Editing a nanobody against the ADP-ribose pyrophosphatase YjhB

The target was YjhB, a NUDIX-family ADP-ribose pyrophosphatase from Kitasatospora.

Target sequence: MHPNPLMPNPPARRVGGVVIAFNEAGDVLMVDPNYKDGWILPGGSAEKDEAPNEAAARHLLIETGLVLDLWELVAVDYAPVGEYPEGLNFVFNGGILKARQVDRIKTGEHLNGHRFVPMTELHEYAQPYQRQRIGQAWEARRDGKGLPLLIKGEPVG

Starting nanobody, numbered sequentially along its chain: QVQLVESGGGLVQPGGSLRLSCAASGFTSIPSQTNWYRQVPGQGLEWVTSIFSGGSIVYADSVKGRFTVSRDNPKSTVSLQMNSLKPEDTGVYYCMALSGASSGKEHWGQGTQVTVSS

Backbone model:
């Protein structure tokens, strides 16, 4: 292996995976973490050697008890340093949950609760960047416009 | 054509051990996630553990430290080693796999009985 002499130690980035899932009414599943203000999508950071879709699935399972096959990437959201280290959040489609799946949701230990939030009410629960992440990912998928790249929820194009 | 078959259940005294196997066939690719559930008498279906195709593992608090899940990809087998068994571990144990190919379809085995008799 021949390391690149111009950048032998490229900067590391945090990688995270999150899930957009809906109930049959079209409301989005959100969780209320006890360590953060505002409601967020289920998900979290990848461990070493963990792919972002597996990180999303693992956190979803821990946070809600849901077991979903997370193969469809619907957005990538670059987050410059802020409350968290600089990183990339991969947003996966969780699909439409059946009533039986919703009834079996169990809120994880470090969460205050879960909620299905109508798209029109996201501003009452989620910080602006979370609302934009959800809205931009959903609209792009609905309209067949390919995979959006976001910066803290804002589309780059 | 997709089939999961559990084996290894039986009767064991408290404190004993059992090893369950889940043999998979008919998948077009390695399942993204393989899960163990149990149906305990008087309770509903309870999640026990999950192993992901990349190797991540999660355990229910009730079994953590006593149960170990492992995967043998060449043999298409997921195993559950159960140690320090308690009467409350009694139940029918099912494996379930998500197909990684397209639909997120759940595939369930028929179950294997585990009885821990005090």
């Amino acid at each position: 292996m021949h390391p690149n002499p111009l950048m032998p130690n490229p900067p590391a980035r945090r990688v995270g995976g999150v899930v957009i899932a809906f109930n049959e009414a079209g409301d989005v599943l959100m969780v209320d973490p006890n360590y953060k203000d505002g409601w967020i999508l289920p998900g979290g950071s990848a461990e070493k050697d963990e792919a972002p879709n597996e990180a999303a699935a693992r956190h979803l399972l821990i946070e809600t008890g849901l077991v979903l096959d997370l193969w469809e990437l619907v957005a990538v959201d670059y987050a410059p340093v802020g409350e968290y280290p600089e990183g990339l959040n991969f947003v996966f489609n969780g699909g439409i949950l059946k009533a039986r799946q919703v009834d079996r949701i169990k809120t994880g230990e470090h969460l205050n609760g879960h909620r299905f939030v109508p798209m029109t009410e996201l501003h009452e629960y989620a910080q602006p960047y979370q609302r934009q992440r959800i809205g931009q990912a959903w609209e792009a998928r609905r309209d067949g416009k390919g995979l959006p790249l976001l910066i803290k929820g804002e589309p780059v194009g | 054509q997709v089939q999961l078959v559990e084996s290894g259940g039986g009767l064991v005294q408290p404190g004993g051990s059992l090893r369950l196997s889940c043999a998979a066939s008919g998948f077009t690719s390695i399942p993204s996630q393989t899960n163990w559930y149990r149906q305990v008498p008087g309770q509903g279906l309870e999640w026990v553990t999950s192993i992901f195709s990349g190797g991540s593992i999660v355990y229910a608090d009730s079994v953590k430290g006593r149960f170990t899940v492992s995967r043998d990809n060449p043999k298409s087998t997921v195993s559950l080693q159960m140690n320090s068994l308690k009467p409350e571990d009694t139940g029918v144990y099912y494996c379930m796999a998500l197909s990684g190919a397209s639909s997120g379809k759940e595939h369930w085995g028929q179950g294997t009985q585990v009885t821990v008799s005090s």

All structures and binding changes described here were predicted by a computational model, not observed in experiments.

In round 1, the binder's Asn35 in CDR1 was changed to Asp, and predicted binding fell sharply relative to the parent sequence (the best design so far, here the starting nanobody). Asn35 had only grazed the target's Val67, and the variant could not be placed confidently on the target. A carboxylate may be costly beside that nonpolar side chain. The edit was dropped.

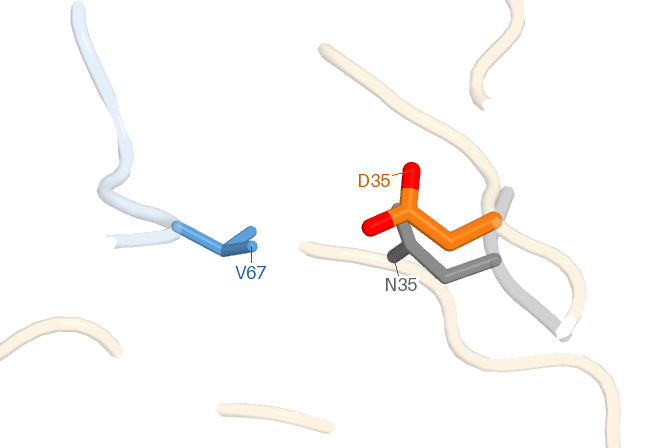
Asn35 to Asp near the target's Val67, with the old side chain in gray, the new one in orange and target residues in blue. These views use one predicted model apiece and draw its polar contacts as dashes; the text goes by what most predictions agree on, which may be fewer bonds.

Round 2 paired Gly54 to Tyr with Ser56 to Tyr in CDR2, which, per the model, probably left recognition about the same. Gly54's backbone had hydrogen-bonded to the target's Glu54, and Ser56 to its Glu50. Now Tyr54 bonded to Glu50 and lay against both glutamates, while Tyr56 rested on the target's Arg58. The binder's Ser53 lost its bond to Glu54, and nearby packing shifted. Gains and losses seemed to cancel, and the parent sequence stayed.

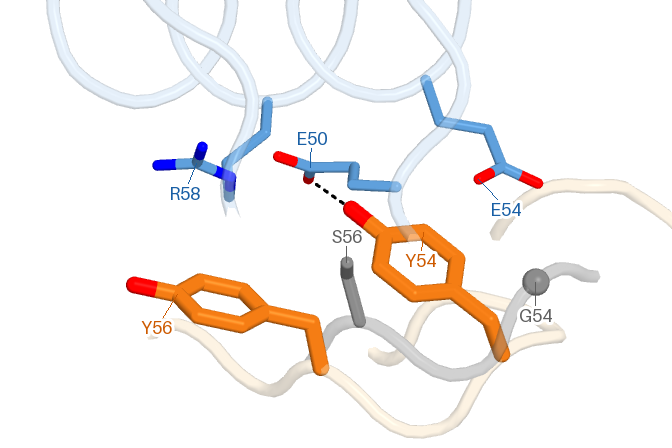
Gly54 to Tyr and Ser56 to Tyr, with the target's Glu50, Glu54 and Arg58.

Bearing Leu98 to Ser and Gly100 to Asp in CDR3, the round 3 binder was predicted to bind much less strongly. Leu98 had lain across the target's Val67, Leu68 and Asp69, whereas Ser98 only brushed Asp69. Gly100 had been at the edge of Asp69, and Asp100 found no lasting partner. Lost hydrophobic packing and charge repulsion could both have contributed. Neither edit was kept.

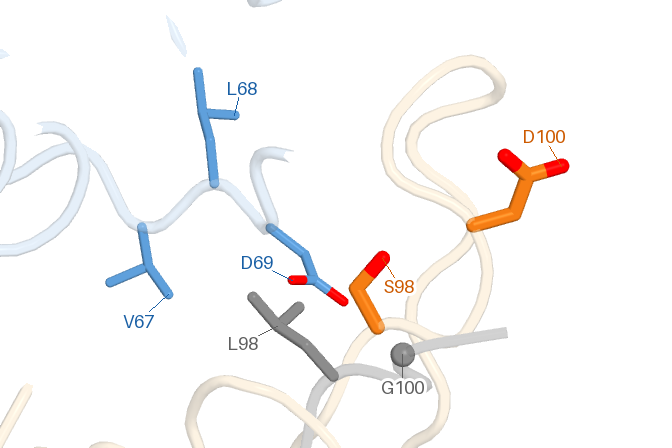
Leu98 to Ser and Gly100 to Asp, with the target's Val67, Leu68 and Asp69.

When Ser102 to Asp and Gly104 to Leu entered CDR3 in round 4, predicted binding declined. Ser102's faint contact with the target's Trp71 disappeared. Gly104 had skimmed the target's Asp69, while Leu104 skimmed its Lys98, Arg100 and Gln101. Such light contacts did not explain the decline or show which edit caused it, and both were discarded.

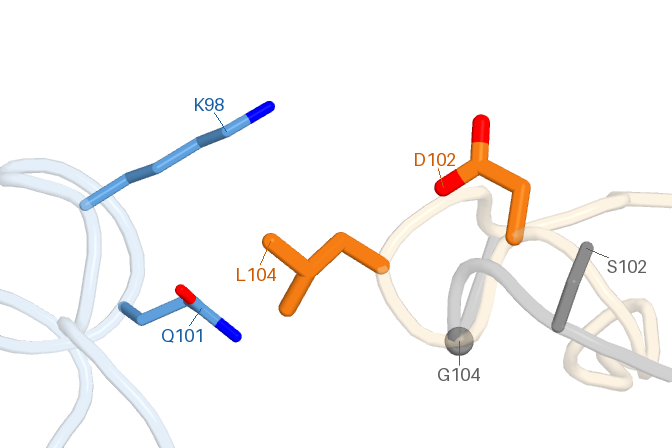
Ser102 to Asp and Gly104 to Leu, with the old binder laid onto the new pose and the target's Lys98 and Gln101 drawn.

Round 5 changed the binder's Ser50 in CDR2 to Trp, which the model suggested would severely impair recognition. Serine had hardly reached the target's Leu61, and tryptophan pressed against the helix at Ala57, Arg58 and Leu61. However, the binder's Phe52 came off Arg58, and its Ser53 and Gly54 both lost their hydrogen bonds to the target's Glu54. The bulky ring probably displaced better contacts than it added, and it was not retained.

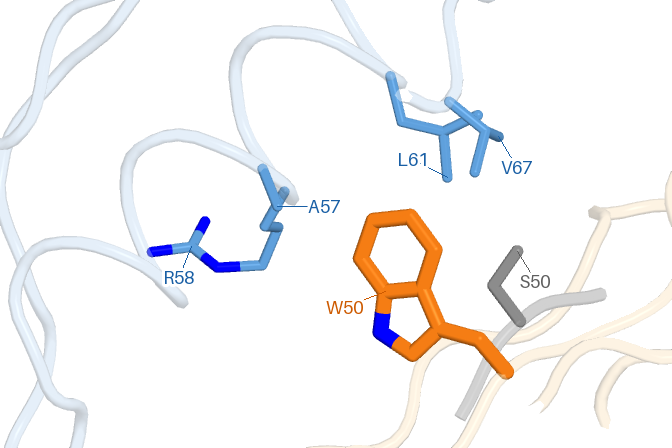
Ser50 to Trp, with the target's Ala57, Arg58, Leu61 and Val67.

With Gly100 to Ala in CDR3, the round 6 binder had essentially unchanged predicted strength. Both residues made only glancing contact with the target's Asp69, so the extra methyl group apparently fitted without contributing. The parent sequence kept its glycine.

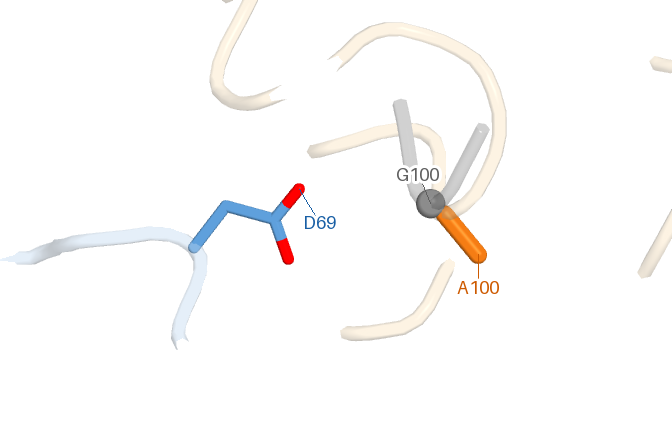
Gly100 to Ala beside the target's Asp69.

Introducing Leu98 to Arg in round 7 lowered predicted binding. Arginine still lay along the target's Val67 and Leu68 and added a hydrogen bond to the Val67 backbone. But it lost leucine's packing on Asp69 and formed no salt bridge with that acid. One hydrogen bond may not have repaid the cost of putting a charge on a partly nonpolar patch. Leu98 stayed.

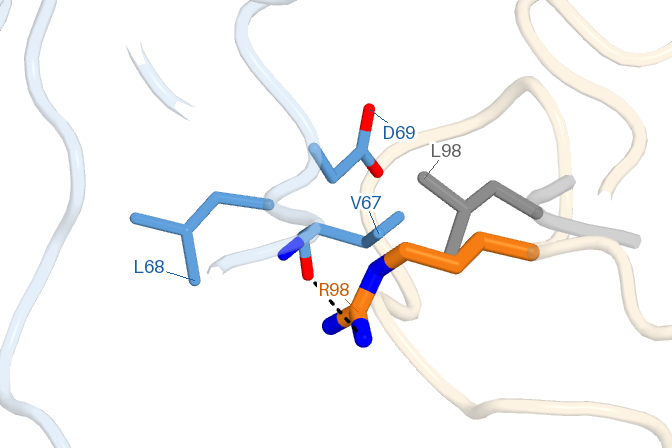
Leu98 to Arg, with the target's Val67, Leu68 and Asp69.

Round 8 combined Ser53 to Asp with Val58 to Thr in CDR2, and by the model's estimate recognition was greatly impaired. Ser53 had hydrogen-bonded to the target's Glu54, and Val58 had leaned on its Arg58. No reliable complex emerged for the variant. Aspartate could repel the glutamate, and threonine made a nonpolar contact more polar, so either might have been responsible. Both were dropped.

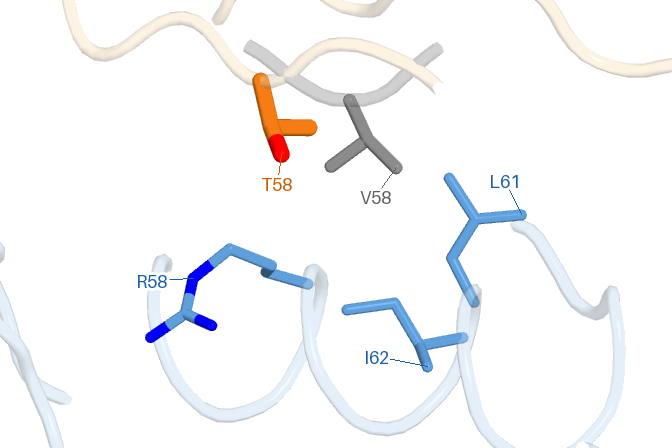
Val58 to Thr, with the target's Arg58, Leu61 and Ile62.

Carrying Leu98 to Ser alone, the round 9 binder was expected to bind less strongly. Leucine's broad contact with the target's Val67, Leu68 and Asp69 shrank to a light touch on Val67 and Asp69, although the binder's Gln33 and Asn35 settled onto Val67. Position 98 appeared to need hydrophobic bulk. The drop was smaller than in round 3, suggesting that Asp100 had added its own cost there. The edit was discarded.

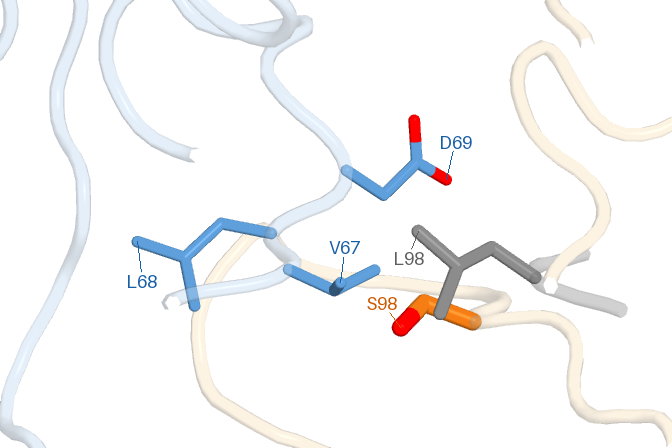
Leu98 to Ser, with the target's Val67, Leu68 and Asp69.

When Phe52 to Tyr was placed in CDR2 in round 10, modelled binding weakened. Both rings sat on the target's Glu54, Ala57 and Arg58, and the binder's Gln33 and Ser56 even gained hydrogen bonds. The contacts therefore did not account for the loss, though the added hydroxyl may have been awkward to bury against the helix. Phe52 remained.

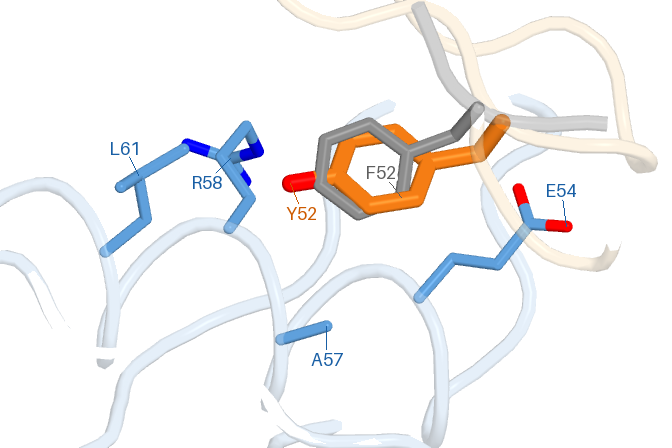
Phe52 to Tyr, with the target's Glu54, Ala57, Arg58 and Leu61.

Round 11 changed the binder's Gly54 to Glu, which, per the model, probably damaged recognition badly. Glycine's backbone had bonded to the target's Glu54, and the variant had no dependable binding position. Since tyrosine had been tolerated here alongside another edit in round 2, repulsion between the two glutamates seemed a likelier cause than size alone. The edit was not kept.

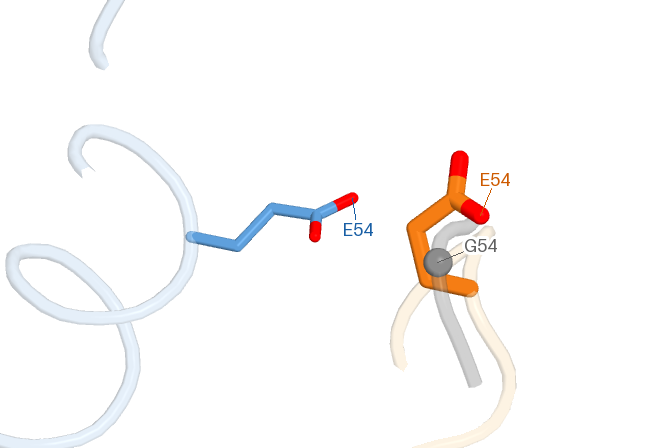
The binder's Gly54 to Glu, beside the target's Glu54.

Bearing Phe52 to Val, the round 12 binder was predicted to bind far less strongly. The phenyl ring had spanned the target's Glu54, Ala57 and Arg58, and without it the model could not settle on a complex. Valine is also hydrophobic, but was probably too short to cover that stretch of helix. The parent sequence was unchanged.

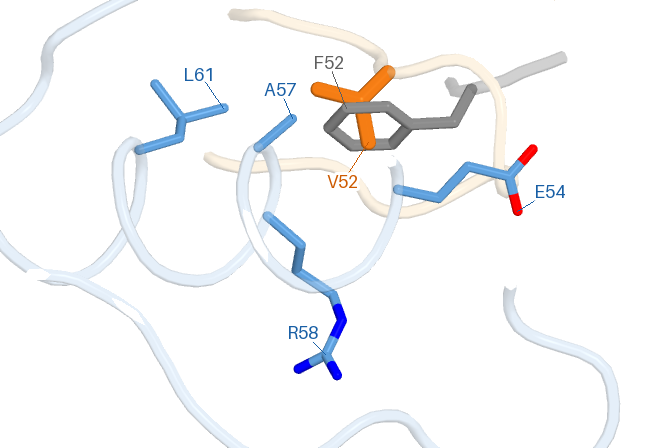
Phe52 to Val, with the target's Glu54, Ala57, Arg58 and Leu61.

When Ser53 to Asp and Val58 to Ile were introduced in round 13, predicted binding dropped steeply. The parent sequence had used these positions to contact the target's Glu54 and Arg58, and the variant's placement was uncertain. Isoleucine preserved the nonpolar character, so suspicion fell on the aspartate shared with round 8, although it was never tested alone. Neither edit was carried forward.

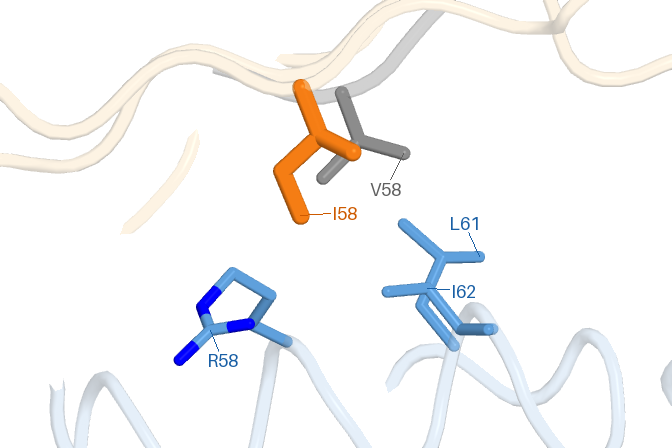
Val58 to Ile, with the target's Arg58, Leu61 and Ile62.

Round 14 changed Ser102 to Thr in CDR3, and the model indicated that recognition probably stayed intact. Serine had only grazed the target's Trp71, and threonine made no consistent contact, so there seemed to be little to lose. Ser102 was retained.

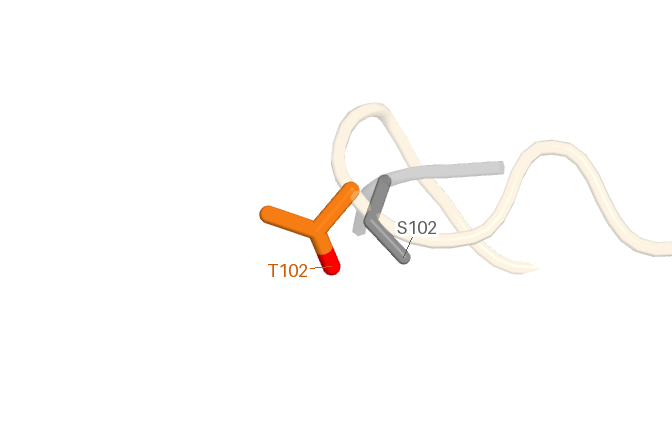
Ser102 to Thr, with no target residue close enough to be drawn.

With Val58 to Asn, the round 15 binder had much weaker predicted binding. Valine had rested on the target's Arg58, near its Leu61 and Ile62, and the variant yielded no trustworthy complex. A polar amide probably suited this nonpolar stretch of helix poorly. The result also showed that an edit here could be very costly without Asp53, leaving the blame in rounds 8 and 13 open. Val58 stayed.

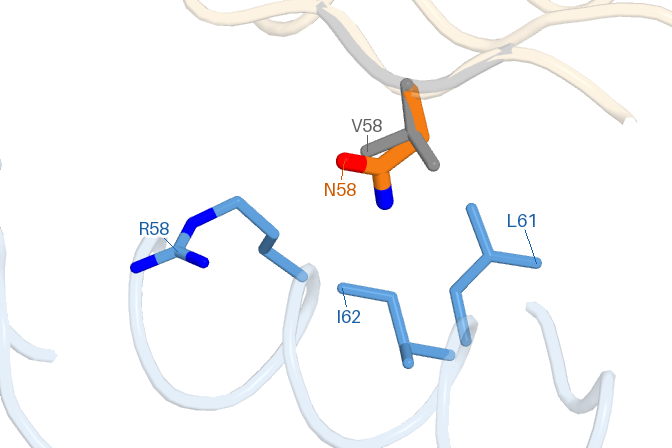
Val58 to Asn, with the variant laid onto the earlier design's pose beside the target's Arg58, Leu61 and Ile62.

When Ser56 to Arg was introduced into CDR2 in round 16, predicted binding improved. Serine had offered a hydrogen bond to the target's Glu50. Arginine lay against Glu50, formed salt bridges with it and Glu47, and hydrogen-bonded to the backbone of Lys48. A long, positive side chain evidently suited this acidic loop well enough to outweigh the like charge of the target's nearby Arg58. This variant became the parent sequence.

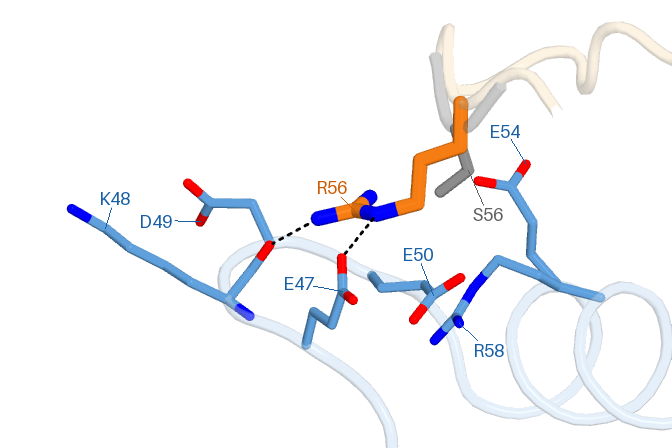
Ser56 to Arg, with the target's Glu47, Lys48, Asp49, Glu50, Glu54 and Arg58.

Round 17 added Leu98 to Phe and Ala101 to Phe in CDR3, which, per the model, probably enhanced recognition further. In the new parent sequence, Leu98 had covered the target's Val67 and Asp69, and Phe98 took in Leu68 as well. Ala101 had only brushed the target's Asp69 and Trp71, whereas Phe101 packed against Trp71. The binder's Met96 left Val67, and its Asp61 was no longer close to the like-charged Glu109 of the target. Broader nonpolar contact plausibly explained the gain, though neither edit could be credited separately. Both joined Arg56 in the parent sequence.

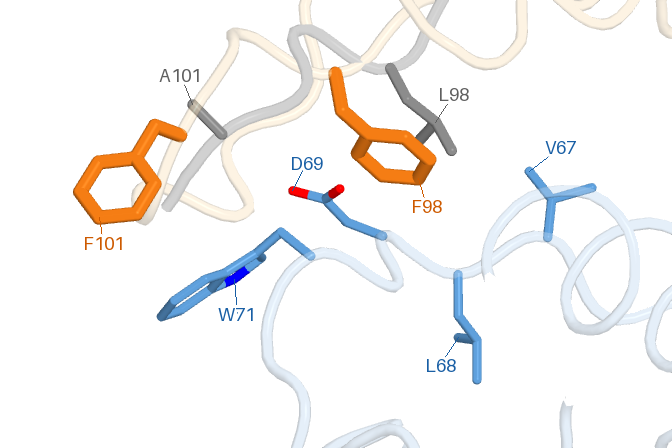
Leu98 to Phe and Ala101 to Phe, with the target's Val67, Leu68, Asp69 and Trp71.

Bearing Ser32 to Asn in CDR1 and Gly54 to Thr in CDR2, the round 18 binder was expected to bind much less strongly. Position 32 stayed peripheral, brushing the target's Asn53. Thr54 replaced glycine's backbone bond to the target's Glu54 with its own hydrogen bond and packing, and Arg56 gained a salt bridge to that glutamate. However, Ser53 lost both its backbone and side-chain bonds to Glu54. The branched threonine may have disturbed the turn, but the edits were not separated. Both were dropped.

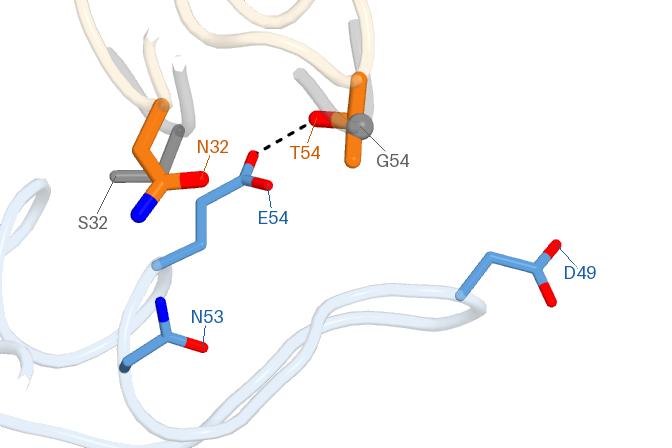
Ser32 to Asn and Gly54 to Thr, with the target's Asp49, Asn53 and Glu54.

The best design overall came from round 17 and carried Ser56 to Arg, Leu98 to Phe and Ala101 to Phe. It had a confidently modelled interface and was predicted to bind far better than the starting nanobody.

Final sequence: QVQLVESGGGLVQPGGSLRLSCAASGFTSIPSQTNWYRQVPGQGLEWVTSIFSGGRIVYADSVKGRFTVSRDNPKSTVSLQMNSLKPEDTGVYYCMAFSGFSSGKEHWGQGTQVTVSS

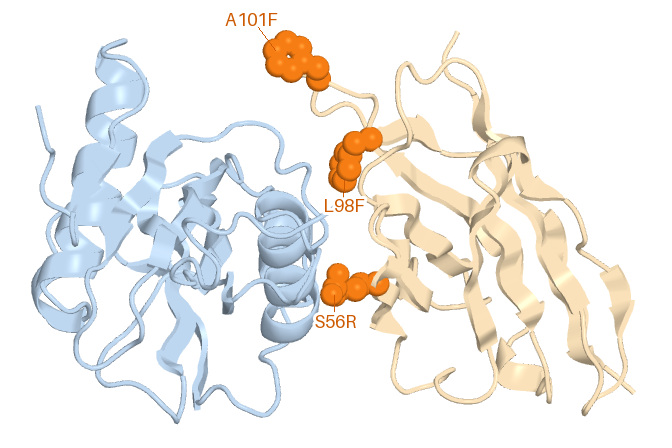
The whole final complex, with the target in pale blue, the binder in pale orange and the side chains that differ from the start as orange spheres.

For this target, the predictions favored a binder that gripped one helix and the loops on either side. On the helix, the binder's Phe52 covered the target's Glu54, Ala57 and Arg58, and neither tyrosine nor valine matched it. The binder's small Ser53 and Gly54 hydrogen-bonded to Glu54. Its nonpolar Val58 ended up against the target's Leu61 and Ile62, with framework Trp47 also on Leu61. The acidic loop holding the target's Glu47 and Glu50 favored a long, positive side chain at binder position 56. The other loop favored large hydrophobic residues in CDR3, with Phe98 across the target's Val67, Leu68 and Asp69, and Phe101 on its Trp71, backed by Ser102.

The predictions argued against adding negative charge to the binder: every variant with a new Asp or Glu fared worse, although only those at positions 35 and 54 were tested alone. They also disfavored polar replacements at binder positions 58 and 98 and a bulky ring at position 50. Finally, new contacts brought no predicted gain when they came at the expense of the hydrogen bonds between the binder's Ser53 and the target's Glu54.